User: The target is Cmr5, a CRISPR type III-B/RAMP module-associated protein from Thermocrinis.

Target sequence: MRSKVQKLAQLAYECVKEVKGKEFASKYLAYARKLPSMITYNGLLTTVAFAKTKAKKEDAWRKLLEHLEKFLRKEGIKQDNKDLIEFLSEREVQEYRFITKRVLDFSQWLKRVAEGEIEDEGKAD

Starting nanobody, numbered sequentially: QVQLVETGGGLVQAGGSLRLSCAASGNTVNFSIMGWYRQAPGKQRELVAAIFLSGFTDYADSVQGRFTISRDNAKNAVYLQMNSLTPEDTAVYFCNALEIRLGRGVTIYQYWGQGTQVTVSS

Predicted complex (target, then binder):
Amino acid sequence: MRSKVQKLAQLAYECVKEVKGKEFASKYLAYARKLPSMITYNGLLTTVAFAKTKAKKEDAWRKLLEHLEKFLRKEGIKQDNKDLIEFLSEREVQEYRFITKRVLDFSQWLKRVAEGEIEDEGKAD
Amino acid sequence: QVQLVETGGGLVQAGGSLRLSCAASGNTVNFSIMGWYRQAPGKQRELVAAIFLSGFTDYADSVQGRFTISRDNAKNAVYLQMNSLTPEDTAVYFCNALEIRLGRGVTIYQYWGQGTQVTVSS
């Protein structure tokens, strides 16, 4: 039986492998590095809203959002077809805080794994 | 409706400084995120800096350490202090704001100013 830490690390690794080698990989790394502090200081809903406006033009933000949704589905937290913002806005305060904490934990593993798996070519791509 | 109005653009010599201001007209709302984008001729619009209601900031790598974004929530305004300007900073600078409205659902509104020209001569 895997621990919660092992499950988070495994999913983060799977998510990053989908991105490794892609044209947008270095931007994904840059955004994954920022994601934990964005969630910590601004909250999950605001962070997701910002990412969605960027996702229209940036594959790296689109992939990050897909990976956050994949995490929520794997945890059994999200099971519907609603947009992520709509889903989050419908949560009671205590559930929203729980979800935010879980996503924050996952985002820290995404950062760590992306730093280990994606070559940092700087932000000049 | 809400309109964003930029001021402070102009012509400046390389190494100089400019301060851009942007104020929202209309009813006062707390924008979740305010920021600045720029677009040089023949290039796509790019993020320069963003500032969240919390005070968290994010900068493009090309301006890190030279530009400082700030906001005044009471005045519903955002500012960009631009130091050590180079000709590569020449662009139209656009104010941007993101409003998240919570009601029965969530609606996200994005607002753009009309832009202010910044020209940095060598």

All structures and effects discussed here are computed, not measured.

Does the nanobody's D58W mutant outperform the starting design at binding?

Advisor: No, it is predicted to underperform. Asp58 in CDR2 forms a salt bridge with the target's Lys34, which neutral, bulky tryptophan cannot replace. The mutant has no reliable pose, so its new contacts are unknown.

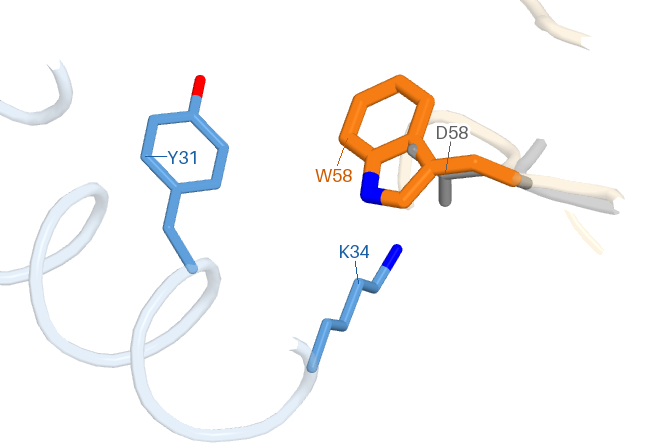
D58W near target Tyr31 and Lys34, with the old side chain gray, the new one orange and target residues blue. In every panel, a dashed line is a polar contact in that particular model; the text goes by what most predictions agree on, which may be fewer bonds.

User: Is S54M an upgrade or a downgrade for binding?

Advisor: A predicted downgrade. Ser54 in CDR2 hydrogen-bonds to the target's Asn42. Methionine is longer and lacks the hydroxyl, which may be why no dependable pose emerges.

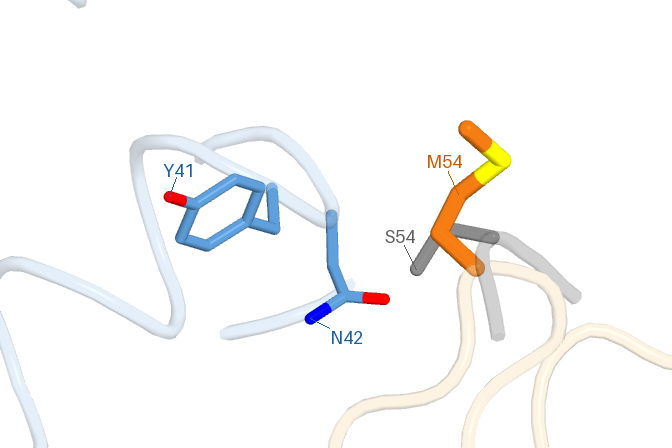
S54M beside target Tyr41 and Asn42.

User: Is the F52W, L98F mutant a weaker or stronger partner?

Advisor: Weaker, the prediction suggests, with its placement uncertain. Phe52 in CDR2 rests on the target's Asn42, Thr46 and Phe50, and Leu98 in CDR3 on its Ala49 and Thr53. Both substitutions add bulk, and either might crowd these helical surfaces.

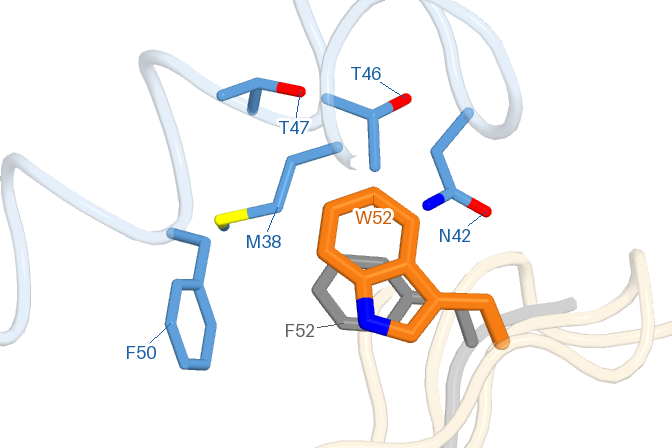
F52W among target Met38, Asn42, Thr46, Thr47 and Phe50.

User: Do S54I and G105D together strengthen or weaken the complex?

Advisor: They are predicted to weaken it, leaving no trustworthy pose. Isoleucine cannot keep Ser54's hydrogen bond, while aspartate adds charge where Gly105 in CDR3 only grazes the target's Ser89. Their effects cannot be separated.

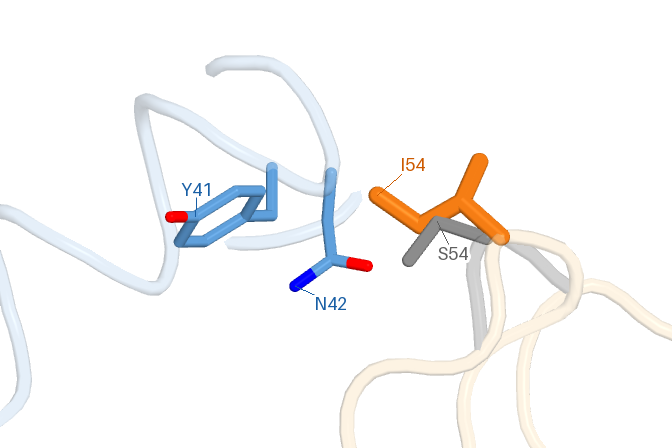
S54I near target Tyr41 and Asn42, overlaid on the parent's pose.

User: Does the I33H, F52Y mutant outperform the parent?

Advisor: No, it underperforms in the prediction and finds no settled position. Ile33 in CDR1 and Phe52 both lie against the target's Thr46 and Phe50. Each substitution brings polar atoms to that patch, which may prefer hydrocarbon.

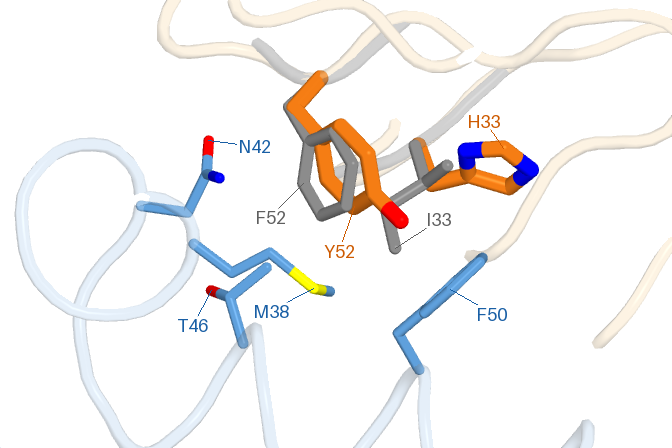
I33H and F52Y near target Met38, Asn42, Thr46 and Phe50, overlaid on the parent's pose.

User: Is I33F with I108D an upgrade or a downgrade?

Advisor: A computed downgrade, without a credible pose. Ile108 in CDR3 sits against the target's nonpolar Ala49 and Ile85, where burying aspartate would probably be costly. The larger ring at binder position 33 could also contribute.

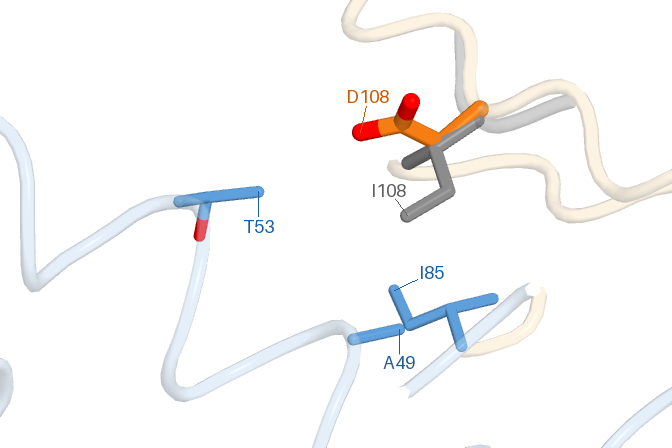
I108D near target Ala49, Thr53 and Ile85, overlaid on the parent's pose.

User: Does F56S with D58Q make a weaker or stronger partner?

Advisor: Weaker, it appears from the model, which cannot place it reliably. Phe56 in CDR2 covers the target's Ser37, Met38 and Tyr41. Serine offers far less packing surface, and glutamine lacks the charge for Asp58's salt bridge. The starting design remains the parent.

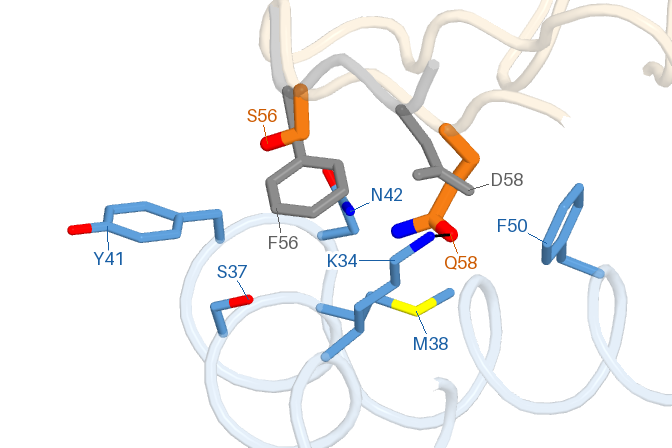
F56S and D58Q near target Lys34, Ser37, Met38, Tyr41, Asn42 and Phe50.

User: Does I108L strengthen or weaken the complex?

Advisor: It strengthens the predicted complex greatly. Where Ile108 meets the target's Ala49 and Ile85, leucine meets its Leu45, and the whole nanobody shifts. Binder Ser32 now packs against target Thr46. In the framework, Tyr37 reaches target Thr53, and Glu46 forms a salt bridge with target Lys57.

In exchange, binder Asp58, Leu98 and Ile100 lose their respective contacts with target Lys34, Thr53 and Thr46. Leucine branches farther from the backbone than isoleucine, which plausibly permits this new seating. This mutant becomes the parent.

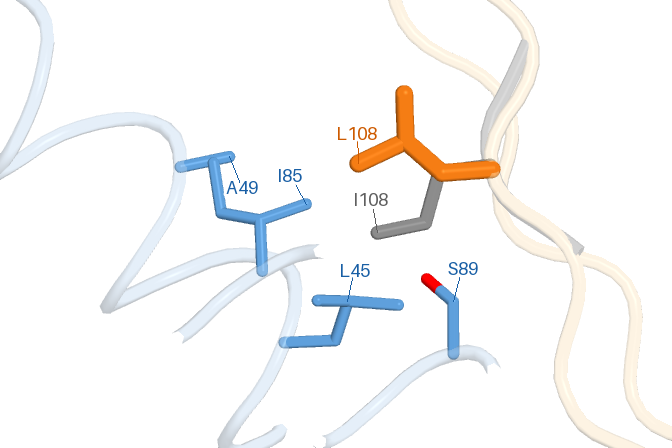
I108L near target Leu45, Ala49, Ile85 and Ser89, with the old binder overlaid on the new pose.

User: Does the S54G, R104Y mutant outperform this parent?

Advisor: No, it is predicted to fall far short. Position 104 in CDR3 keeps its backbone hydrogen bond to target Val93, and binder Ile100 regains target Thr46, but Gly54 merely brushes target Asn42. Losing serine's hydrogen bond is a plausible cause, though removing arginine may matter too.

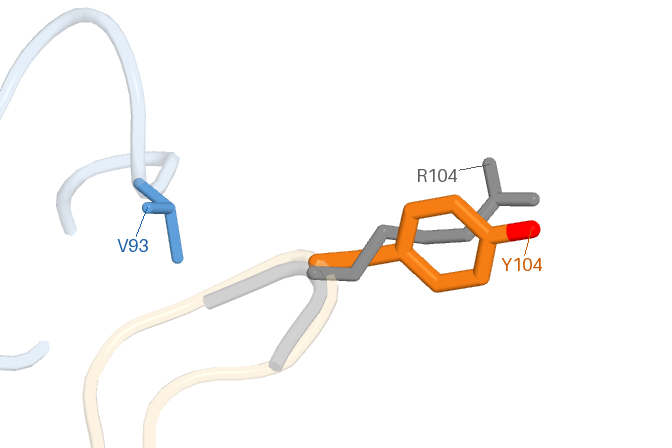
R104Y beside target Val93.

User: Is L98A an upgrade or a downgrade?

Advisor: A large predicted downgrade. Leu98 only skims target Ala49, and alanine has no lasting target contact. Binder Ala50 gains packing on target Phe50, while framework Leu47 loses target Thr53. Leucine may therefore support the surrounding interface more than its own contact suggests.

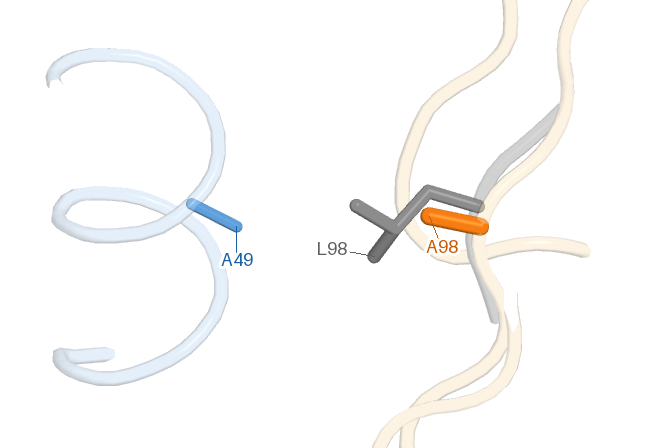
L98A beside target Ala49.

User: Is the F56L mutant a weaker or stronger partner?

Advisor: Weaker, going by the prediction. Phenylalanine and leucine both pack against target Met38, so the contacts do not explain the difference.

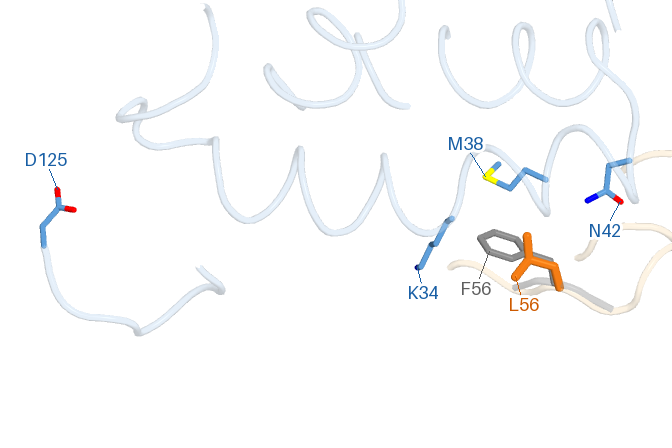
F56L near target Lys34, Met38, Asn42 and Asp125.

User: Do F52S and S54Y strengthen or weaken the complex?

Advisor: They weaken the modelled complex sharply, and no convincing pose remains. Phe52 spans the target's Met38, Asn42, Thr46 and Phe50, which serine is too small to cover. Tyrosine meanwhile puts a large ring where Ser54 bonds to target Asn42. Either could be responsible.

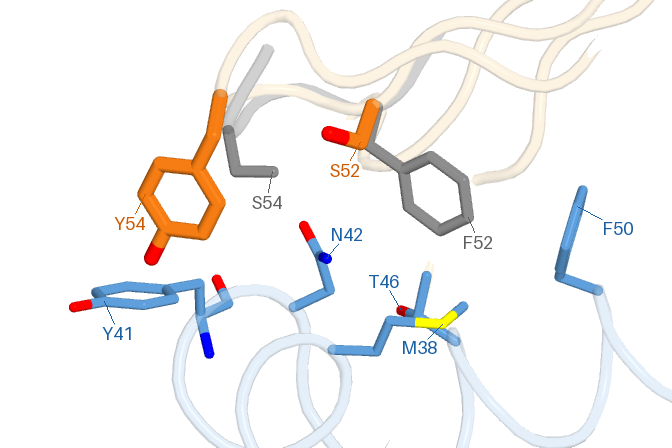
F52S and S54Y near target Met38, Tyr41, Asn42, Thr46 and Phe50, overlaid on the parent's pose.

User: Does the A50N mutant outperform the parent?

Advisor: No, its predicted binding is much poorer. Binder position 50, in CDR2, makes only glancing contact with the target's Phe50 either way, so the contacts give no clear reason. A larger, polar amide may sit badly beside that ring.

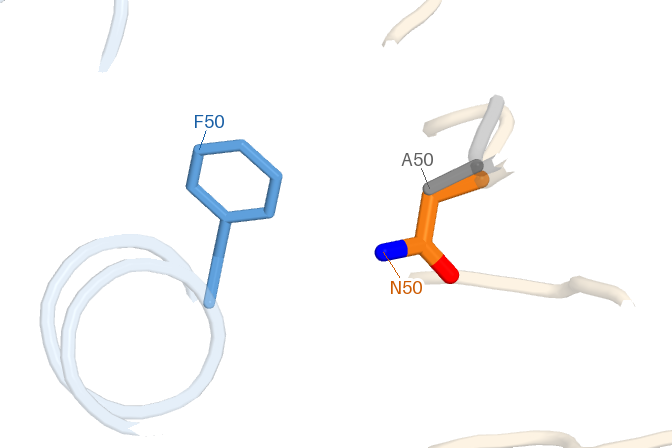
Binder A50N beside target Phe50.

User: Is S32N with L108V an upgrade or a downgrade?

Advisor: A steep computed downgrade. In CDR1, Asn32 only brushes target Thr46, where serine packs. Val108 leaves target Leu45 and lightly touches Ala49 and Ile85. The nanobody shifts, regaining Asp58's salt bridge to target Lys34 and some packing on target Phe50 and Lys54, but losing framework contacts with target Thr53 and Lys57.

This partly resembles the starting arrangement, perhaps because valine branches near the backbone as isoleucine does, although S32N may share the blame.

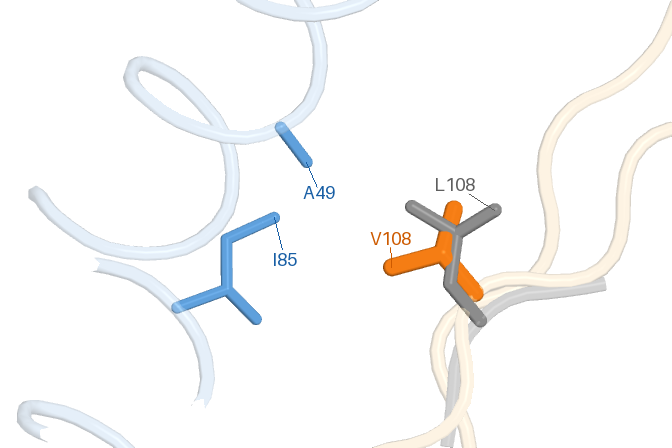
L108V near target Ala49 and Ile85, with the old binder overlaid on the new pose.

User: Is the I33L mutant a weaker or stronger partner?

Advisor: Stronger, it appears from the model. Leucine keeps isoleucine's contact with target Phe50 but gives up Thr46. Binder Ala50 now also packs on that ring, while binder Leu102 loses target Tyr96. A better fit around the ring is possible, though the contacts alone do not settle it. The substitution joins I108L in the parent.

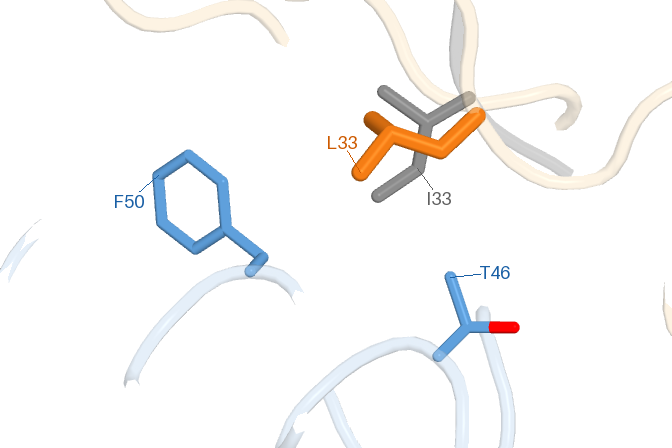
I33L beside target Thr46 and Phe50.

User: Do F56M and G105K strengthen or weaken the complex?

Advisor: They are predicted to strengthen it, and both are kept. Phe56 touches target Ser37 and Met38 in this parent, and methionine retains only Met38. Gly105 grazes the target's Arg91, Glu92 and Val93 loop, whereas lysine packs against Arg91 and Glu92. That added surface, with a positive charge near glutamate, could explain the gain, but neither substitution is tested alone.

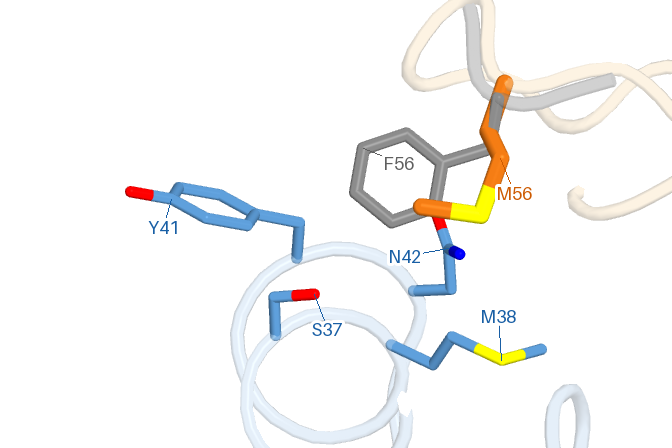
F56M near target Ser37, Met38, Tyr41 and Asn42.

User: Which design is best overall?

Advisor: The one combining I33L, F56M, G105K and I108L. Its predicted binding is far better than the starting design's, and its interface is modelled with confidence.

Its sequence: QVQLVETGGGLVQAGGSLRLSCAASGNTVNFSLMGWYRQAPGKQRELVAAIFLSGMTDYADSVQGRFTISRDNAKNAVYLQMNSLTPEDTAVYFCNALEIRLGRKVTLYQYWGQGTQVTVSS

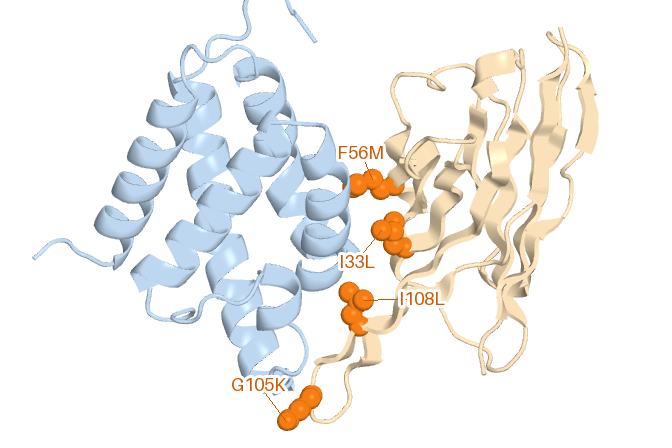
The final complex, with the target pale blue, the binder pale orange and substituted side chains as orange spheres.

User: What does this target want from a binder?

Advisor: The predictions favor nonpolar side chains of particular shapes against its helices. Binder Leu108, the clearest single gain, joins Ile100 on target Leu45. Binder Leu33 and Phe52 cover target Phe50, and Phe52 and Met56 meet target Met38.

Small polar residues complement that packing, with binder Ser54 hydrogen-bonding to target Asn42 and Ser32 to target Thr46. Binder Asp58 and Glu46 pair with target Lys54 and Lys57 respectively, while framework Tyr37 and Leu47 rest on target Thr53. In CDR3, Arg104 and Val106 make backbone hydrogen bonds to target Val93 and Arg91, with Lys105 packing between them.

On the binder, the predictions disfavor trimming Leu98 to alanine, and placing asparagine at 50, leucine at 56, tryptophan at 58 or methionine at 54. Every mutant replacing Ser54 or Phe52 fares worse, as do those with aspartate or valine at 108, though most of that evidence comes from paired substitutions.